The target was bacterial aspartate 1-decarboxylase, the enzyme that converts aspartate to β-alanine. The site was a patch of β-strands and adjoining loops, with polar side chains and exposed backbone beside a few nonpolar groups.

Target sequence: MRWVLRSKIHRATVTEANLHYVGSITIDAALIERVGLWRGERVLVVSNATGVRLETYVIPGARDSGVVCMNGAAAHLIRTGEQIIVMGFELTDTPLEPRVILVDEQNKFVQDLNESNMPRQANEERGEPDQFGG

The binder was a nanobody (VHH) with the starting sequence: AVQLQASGGGFVQPGGSLRLSCAASGFTDDEFTIGWFRQAPGKEREFVSSINWTGGFTNYADSVKGRFTISRDNSKNTVYLQMNSLRAEDTATYYCAKRGYDDGYGGYGYWGQGTQVTVSS

Co-folded model of the target and the binder:
């Protein structure tokens, strides 16, 4: 079996970061449902601002609020206003098509992304530098 | 103890305006999001608007965008909801809530008592 990407929220904006909450990430329930994440599911969170990567678990926030809150110790590493990527993985023996979404500055859904739309290591085969790390 | 006090509701004609206030107290943490929710009789509570502690992130339900404006005055620990161009469908009890401490499960864990807004001819 292999760990494969199953869920991704691309370019979400952190709306709140609170050291005093129990460690987790709170995410608008509408977004969680759209990418197929469950309450309590382990996620990898990556900051586009700093390159920081951390693991935590998901708590659903108020539907349609646009909330993305770093709770607990994670708030030391990823702060309010940072743009992040949230990823869920599945252990599977069969390939799967991940559910990937792009959101706007207000964390509203913009569009589904698929393999043709997702960021790639473009131009590595042609020797051109990749301008994006994530 | 955390306390949220919503005020400023009332009776207004369609096209009118109201300004709601949410006074927050009892926090030791000043980095928090305040949200407004509303509930009409027979309907589920719905999100209206939110603002984070800096005012740098605000959000609005599609039904109120362009008509309502959320703001905050951190010197008074108060959040305001300016409601313009009010419509009959805006009639509801309006609640302010704080993003919350809730055994680590997150969401809006602290709620005010609500203030009634009635829009009628």
């Amino acid at each position: 079996m292999r760990w494969v990407l199953r869920s991704k929220i691309h370019r979400a904006t952190v709306t709140e970061a609170n050291l005093h909450y129990v460690g987790s990430i709170t995410i608008d329930a509408a977004l969680i449902e759209r990418v197929g994440l469950w309450r309590g599911e382990r996620v990898l969170v990556v900051s586009n601002a700093t390159g920081v990567r951390l693991e935590t678990y998901v708590i659903p926030g108020a539907r349609d609020s646009g909330v993305v809150c770093m709770n607990g110790a994670a708030a030391h590493l990823i702060r309010t206003g940072e743009q992040i990527i949230v990823m869920g993985f599945e252990l599977t023996d069969t390939p799967l098509e991940p559910r990937v979404i792009l959101v706007d500055e207000q964390n509203k859904f913009v569009q589904d992304l698929n393999e043709s739309n997702m960021p790639r290591q473009a131009n590595e085969e042609r020797g051109e530098p990749d301008q994006f790390g994530g | 103890a955390v306390q949220l006090q919503a005020s400023g509701g009332g009776f207004v004609q369609p096209g009118g305006s109201l300004r709601l206030s949410c006074a927050a107290s009892g926090f030791t943490d000043d980095e928090f999001t305040i949200g407004w929710f509303r509930q009409a009789p027979g309907k589920e509570r719905e999100f209206v608007s939110s603002i984070n502690w800096t005012g740098g992130f605000t959000n609005y339900a599609d039904s109120v965008k362009g008509r309502f404006t959320i703001s905050r005055d951190n010197s008074k620990n108060t959040v305001y909801l300016q409601m313009n161009s009010l419509r009959a469908e805006d009639t509801a009890t309006y609640y302010c809530a704080k993003r919350g401490y809730d055994d680590g499960y997150g969401g809006y864990g602290y709620w005010g008592q609500g203030t009634q807004v009635t829009v009628s001819s």

All structures and binding outcomes below were computational estimates, and none was measured. Residues are numbered sequentially along each chain, not by an antibody scheme. In the starting model, all three of the binder's variable loops (CDR1, CDR2 and CDR3) met the target, as did part of its framework.

## Trial 1: positions 31, 32 and 50

The binder received Glu31→Asn and Phe32→Lys in CDR1, and Ser50→Glu in CDR2. The Glu31 backbone had hydrogen-bonded to target Asn18, Phe32 had grazed target Glu16 and Tyr21, and Ser50 had brushed target Ser65. The variant scored far below the starting design. No reliable complex was predicted, so contacts could not explain the result, though two new charges near the interface may have been hard to accommodate.

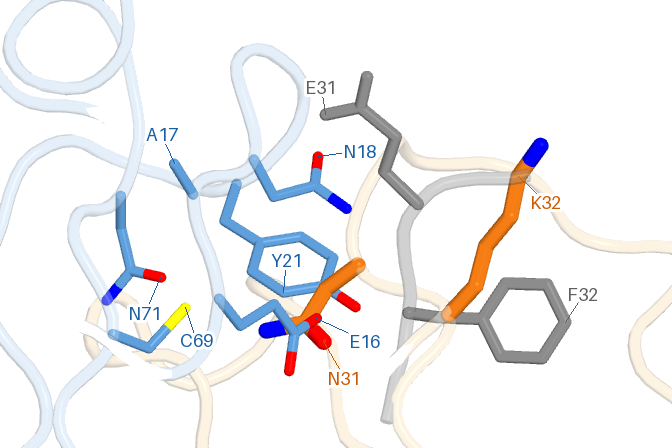
Glu31→Asn and Phe32→Lys are overlaid on the earlier pose, with old side chains gray, new ones orange, and target residues including Glu16, Asn18 and Tyr21 blue. Only one of the repeated predictions is pictured each time, with dashes for its possible hydrogen bonds; the discussion ignores those that don't recur across predictions.

## Trial 2: positions 52 and 103

Asn52→Ser in CDR2 was paired with Asp103→Leu in CDR3. Asn52 had hydrogen-bonded to the backbone of target Thr15, whereas Asp103 had no stable partner. The calculation disfavored the pair relative to the start and left its placement uncertain. Serine may have been too short to reach the target backbone.

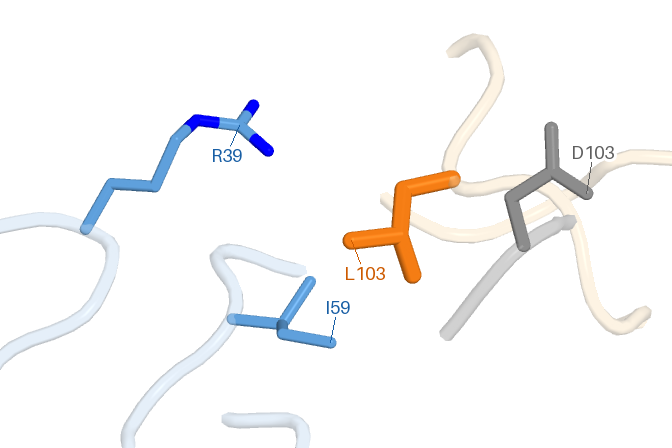
Asp103→Leu is overlaid on the earlier pose with target Arg39 and Ile59.

## Trial 3: positions 33 and 99

Thr33→Leu and Arg99→Ser altered two partners of target Glu16. Thr33 in CDR1 had hydrogen-bonded to it. Arg99 in CDR3 had formed a salt bridge with it, hydrogen-bonded to target Tyr21 and Thr26, and lain against Val67 and Cys69. The combination was predicted to be highly damaging to the starting design. No dependable pose emerged, plausibly because the target's carboxylate had lost both a hydrogen-bond donor and its countercharge.

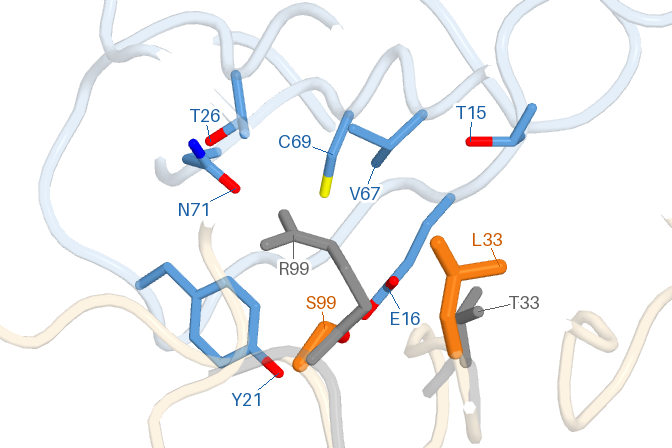
Arg99→Ser and Thr33→Leu are overlaid on the earlier pose with target Glu16, Thr26, Val67 and Cys69.

## Trial 4: positions 31, 101 and 103

The mutations were Glu31→Asp, Tyr101→Gly and Asp103→Tyr. Glu31 had bonded through its backbone to target Asn18, Tyr101 had rested on target Tyr21, and Asp103 had made no lasting contact. The variant scored above the start and became the best design so far, carrying all three mutations forward.

The binder shifted, and Asp31 hydrogen-bonded to target Thr80 and the Ala17 backbone. Gly101 only skimmed target Tyr21, while Tyr103 lay against both Tyr21 and Ile59. Binder Phe57 moved from target Thr15 and Gln106 to Thr80 and Gly81, and Arg99 lost its backbone bond to Tyr21. The shorter acid may have fitted its polar partners better, and the relocated aromatic ring may have covered more nonpolar surface, but their contributions were not separated.

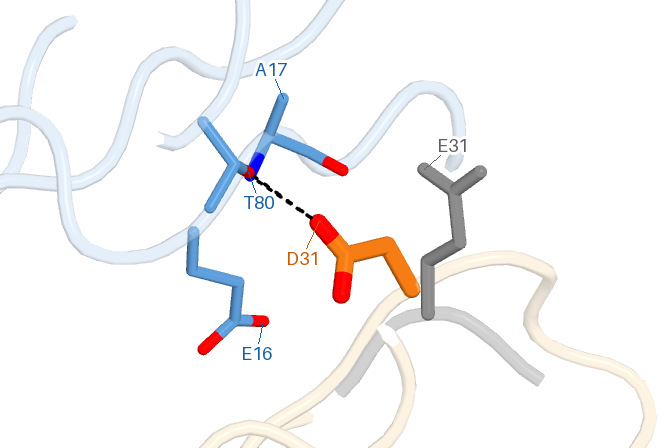
Glu31→Asp is shown with target Glu16, Ala17 and Thr80.

## Trial 5: positions 31 and 59

Asp31→Gln changed the partner of target Ala17 and Thr80. Asn59→Thr changed a CDR2 residue that had sat against target Ser65 and hydrogen-bonded to its backbone. By the score, the variant was far inferior to the best design so far. It could not be placed with confidence. A longer side chain at 31 and a shorter, branched one at 59 may have misaligned the hydrogen bonds.

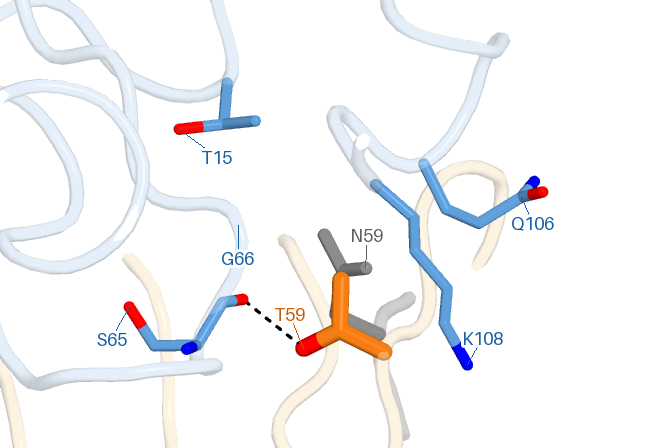
Asn59→Thr is shown with target Ser65, Gln106 and Lys108.

## Trial 6: positions 30, 99 and 107

Asp30→Asn, Arg99→Phe and Gly107→Trp were made together. Of the old residues, only Arg99 had steadily engaged the target, at Glu16, Thr26, Val67 and Cys69. The calculation strongly disfavored the variant and gave no trustworthy arrangement. Phenylalanine could offer nonpolar surface but neither a salt bridge nor a side-chain hydrogen bond, a likely cost to which the bulky tryptophan may have added.

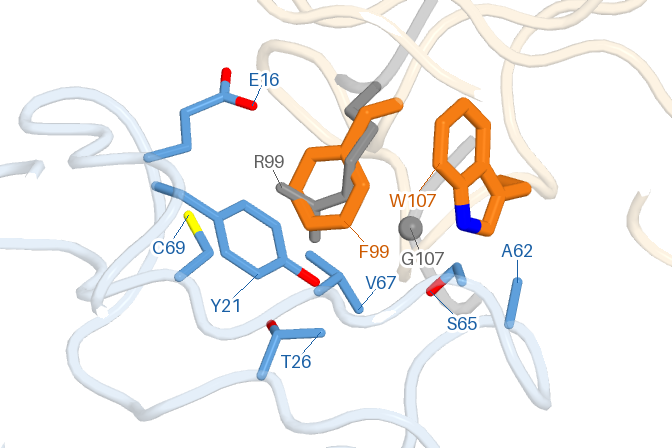
Arg99→Phe and Gly107→Trp are shown with target Glu16, Thr26, Ala62 and Val67.

## Trial 7: positions 99 and 101

Arg99→Asp and Gly101→Asp put two acids in CDR3, where Arg99 had paired with target Glu16 and Gly101 had lightly touched target Tyr21. The result scored far below the best design so far. No reliable contacts could be assigned, but repulsion between the new carboxylates and Glu16 was a plausible cause.

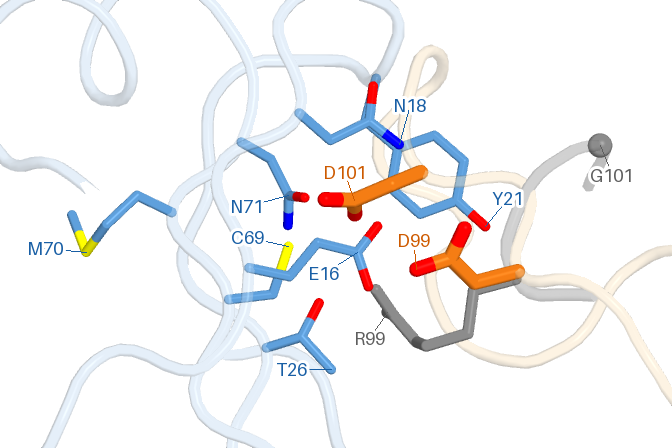
Arg99→Asp and Gly101→Asp are overlaid on the earlier pose with target Glu16, Tyr21 and Thr26.

## Trial 8: positions 30 and 33

Asp30→Leu accompanied Thr33→Lys. Asp30 had no regular partner, while Thr33 had hydrogen-bonded to target Glu16 through both backbone and side chain. The pair was predicted to be severely damaging, and the binding geometry was unresolved. Although lysine could in principle attract Glu16, it may have been too long for this position and too near the binder's positive Arg99.

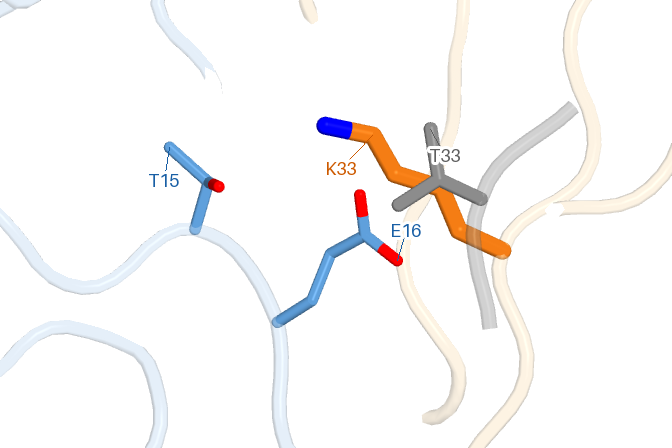
Thr33→Lys is shown with target Thr15 and Glu16.

## Trial 9: positions 52 and 108

Asn52→Ser and Tyr108→Ser shortened two side chains. Asn52 had bonded to the target's Thr15 backbone, and Tyr108 had just reached target Ala62. The variant scored below the best design so far.

Neither serine held a contact. Binder Asp31 lost its bond to target Ala17, although binder Lys98 gained one to Tyr21. Both variants containing Ser52 had now been disfavored, which suggested that asparagine's reach mattered, though neither tested it alone.

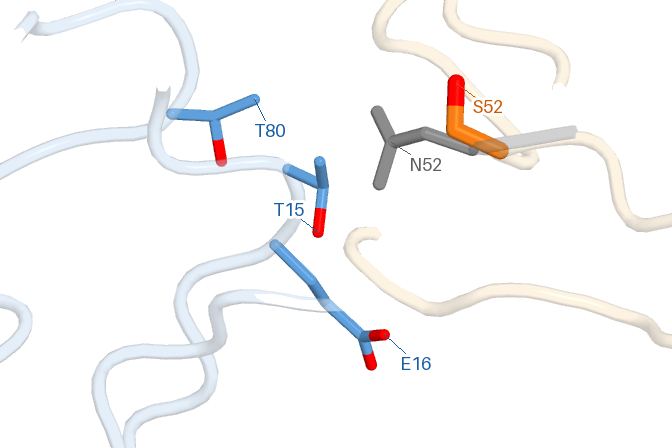
Asn52→Ser is shown with target Thr15, Glu16 and Thr80.

## Trial 10: positions 59 and 99

Asn59→Tyr and Arg99→Trp placed aromatic rings where the binder had hydrogen-bonded to target Ser65 and formed a salt bridge with Glu16. The variant was far inferior by the score, with no credible pose. The rings probably could not reproduce those polar interactions and may also have crowded the interface.

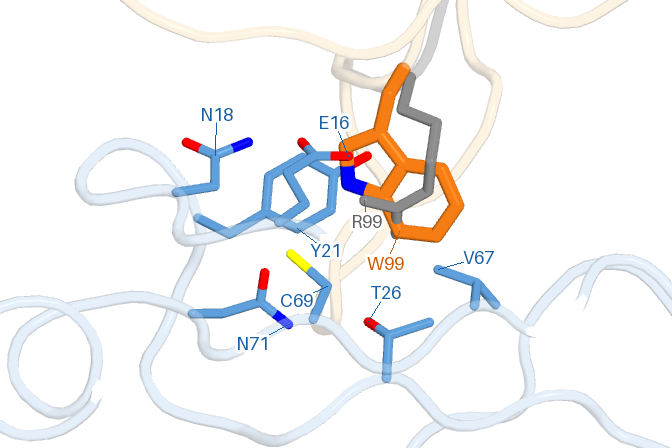
Arg99→Trp is overlaid on the earlier pose with target Glu16, Thr26, Val67 and Cys69.

## Trial 11: positions 31 and 102

Asp31→Gly was combined with Asp102→Asn. Asp31 had bonded to target Ala17 and Thr80, whereas Asp102 had no persistent contact. The calculation heavily disfavored the pair and did not settle on a complex. Glycine removed a hydrogen-bonding side chain and may have loosened CDR1, making it the likelier cause.

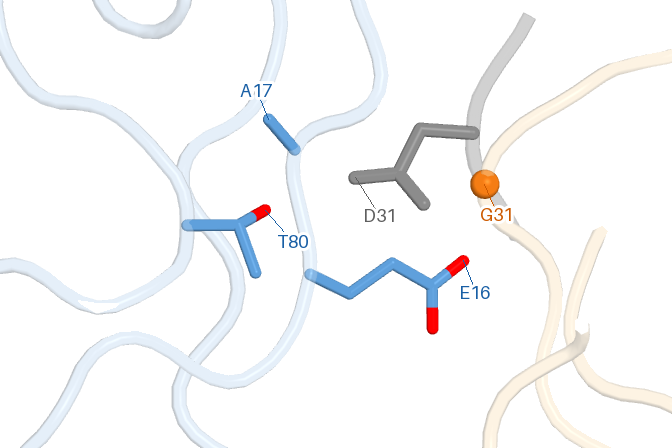
Asp31→Gly is shown with target Glu16, Ala17 and Thr80.

## Trial 12: positions 29, 33 and 52

This trial introduced Asp29→Tyr, Thr33→Met and Asn52→Gln. Asp29 had grazed target His20, and Thr33 and Asn52 had hydrogen-bonded to target Glu16 and Thr15, respectively. The variant scored far below the best design so far, and its orientation was uncertain. Methionine lacked the hydroxyl and glutamine extended the amide, so two neighboring attachments may have been disrupted at once.

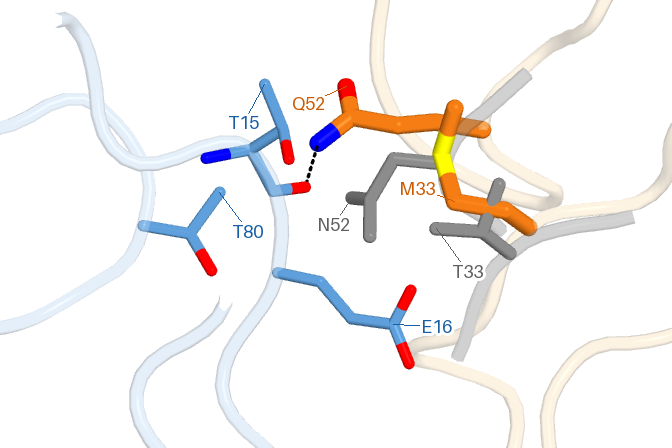
Asn52→Gln and Thr33→Met are shown with target Thr15, Glu16 and Thr80.

## Trial 13: positions 55 and 57

Gly55→Lys and Phe57→Leu both lay in CDR2. Gly55 had no stable partner, and Phe57 had rested on target Thr80 and Gly81. The pair was predicted to be highly advantageous, and both mutations were carried forward in the new best design so far.

Lys55 lay against Thr80, while Leu57 lightly touched target Thr13, Val14, Thr15, Thr80 and Gly81. The lysine formed no salt bridge, so any direct benefit probably came from its long hydrocarbon stem. The smaller leucine may also have let the loop settle more easily, but neither mutation could be credited alone.

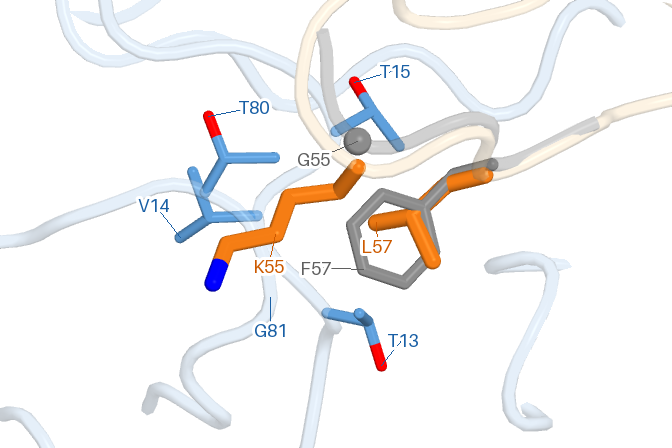
Phe57→Leu and Gly55→Lys are shown with target Thr13, Val14, Thr15, Thr80 and Gly81.

## Trial 14: positions 29 and 59

Asp29→Asn and Asn59→Asp altered charge with little change in shape. In the best design so far, Asp29 had hydrogen-bonded to target Asn18, and Asn59 to the backbones of target Ser65 and Gln106. The variant scored far below that design.

Asn29 made no lasting contact. Asp59 stayed against Ser65 and Gln106 and gained a salt bridge to target Lys108, but lost the backbone bonds. Unlike asparagine, aspartate could not donate hydrogen bonds to backbone carbonyls, and the new ion pair apparently did not offset the losses at the two positions.

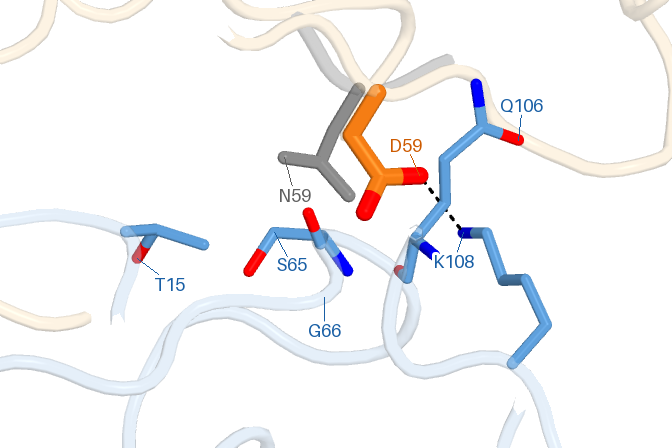
Asn59→Asp is shown with target Ser65, Gln106 and Lys108.

## Trial 15: positions 30, 31 and 33

CDR1 received Asp30→Ile, Asp31→Ser and Thr33→Leu. Asp30 had no regular contact, Asp31 had bonded to target Ala17, Asn18 and Thr80, and Thr33 to Glu16. The variant was inferior by the score to the best design so far.

Ile30 found no partner, and Ser31 kept the bonds to Ala17 and Asn18 but not Thr80. Leu33 lay against target Thr15, Glu16 and Val67, bonding to Glu16 only through its backbone, while binder Arg99 lost contact with Val67. The added nonpolar contact seemingly did not repay the lost side-chain hydrogen bonds. Because Leu33 was compatible with a defined complex here, Arg99→Ser may have been the more disruptive mutation in trial 3.

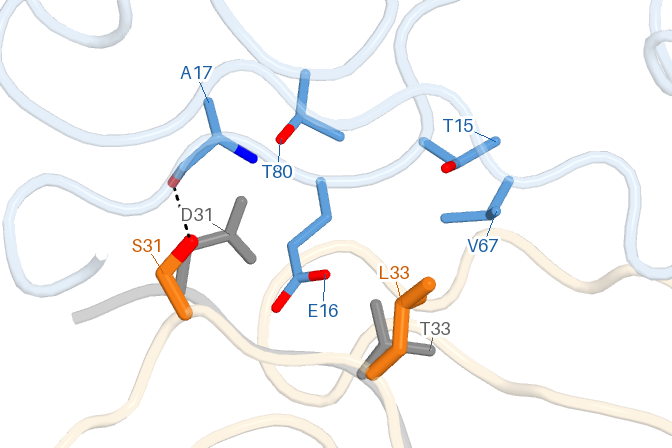
Asp31→Ser and Thr33→Leu are shown with target Glu16, Ala17, Val67 and Thr80.

## Trial 16: positions 31, 33 and 55

Asp31→His, Thr33→Tyr and Lys55→Tyr introduced three rings. Asp31 had bonded to target Ala17, Asn18 and Thr80, Thr33 had bonded to Glu16, and Lys55 had leaned on Thr80. The calculation strongly disfavored the set and produced no reliable complex. The rings may have been too bulky where short polar side chains had approached the target strand.

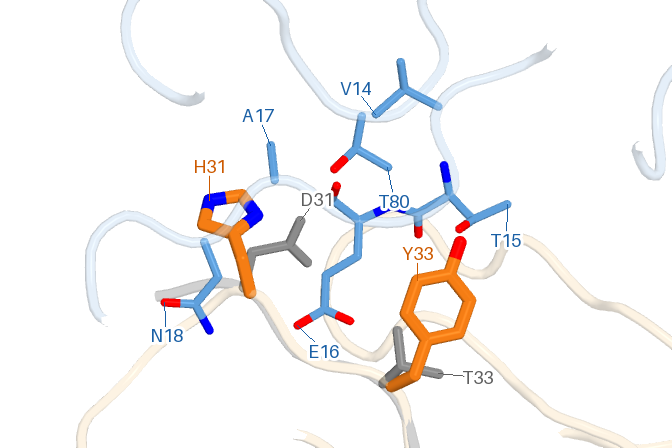
Asp31→His and Thr33→Tyr are overlaid on the earlier pose with target Glu16, Ala17, Asn18 and Thr80.

## Trial 17: positions 34 and 55

Ile34→Met was paired with the reversion Lys55→Gly. Ile34 had not steadily touched the target, whereas Lys55 had rested on Thr80. The variant scored far below the best design so far.

Neither new residue engaged the target, and binder Asn59 lost its bond to the target's Ser65 backbone. This was consistent with a contribution from Lys55, although methionine at 34, a position that usually faces the nanobody core, could also have disturbed the loops.

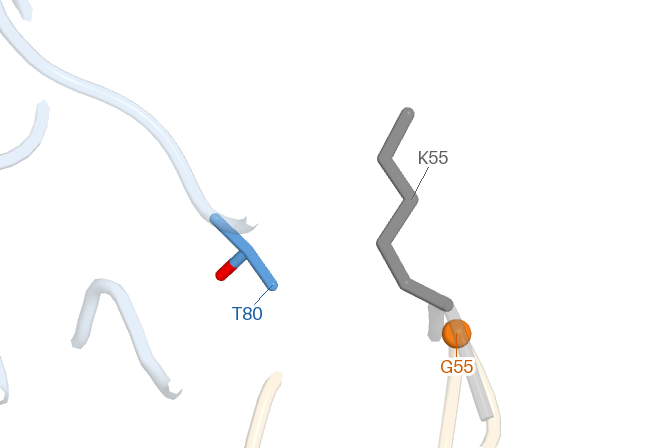
Lys55→Gly is shown with target Thr80.

## The final design and the target's preferences

The best design overall came from trial 13. It carried Glu31→Asp, Gly55→Lys, Phe57→Leu, Tyr101→Gly and Asp103→Tyr, scored far above the start, and had a confidently predicted interface.

Final sequence: AVQLQASGGGFVQPGGSLRLSCAASGFTDDDFTIGWFRQAPGKEREFVSSINWTKGLTNYADSVKGRFTISRDNSKNTVYLQMNSLRAEDTATYYCAKRGGDYGYGGYGYWGQGTQVTVSS

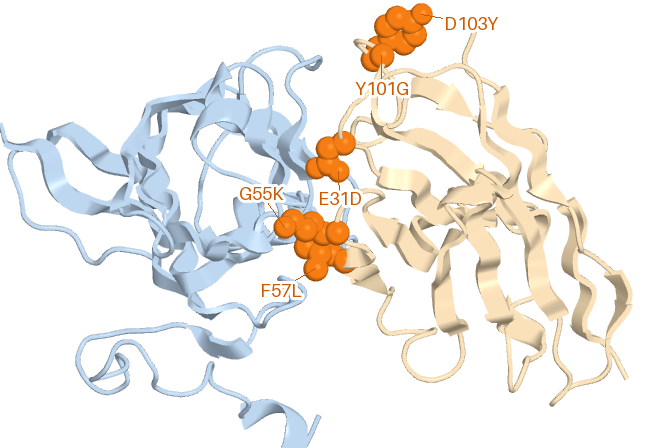
The whole final complex is shown with the target pale blue, the binder pale orange, and side chains that differ from the start as orange spheres.

The predictions favored a binder that matched the target strand from Thr15 to Asn18 with short polar side chains: Asn52 for the Thr15 backbone, Thr33 for Glu16, Asp31 for the Ala17 backbone and nearby Thr80, and Asp29 for Asn18. They also favored arginine at binder position 99, which combined a countercharge for target Glu16, a donor for Thr26 and a long side chain against Tyr21, Val67 and Cys69. At position 59 they favored a neutral amide able to bond to the target backbone at Ser65 and Gln106.

Around this polar center, the favored design placed Lys55 on target Thr80, with leucine nearby at 57. The binder's aromatic Phe37, Phe47 and Tyr105 covered the target loop at Ala62, Asp64 and Ser65, and its backbone at Thr58 and Tyr60 bonded to target Gln106 and Lys108. The earlier contacts of Tyr103 did not persist in the final model, leaving its role uncertain.

Because every trial combined mutations, these preferences remained inferences. The predictions argued against replacing Arg99, putting long or bulky side chains at 31 or 33, using glycine at 31 or 55, changing the length of Asn52, and trading well-placed hydrogen bonds for a new salt bridge or more nonpolar contact.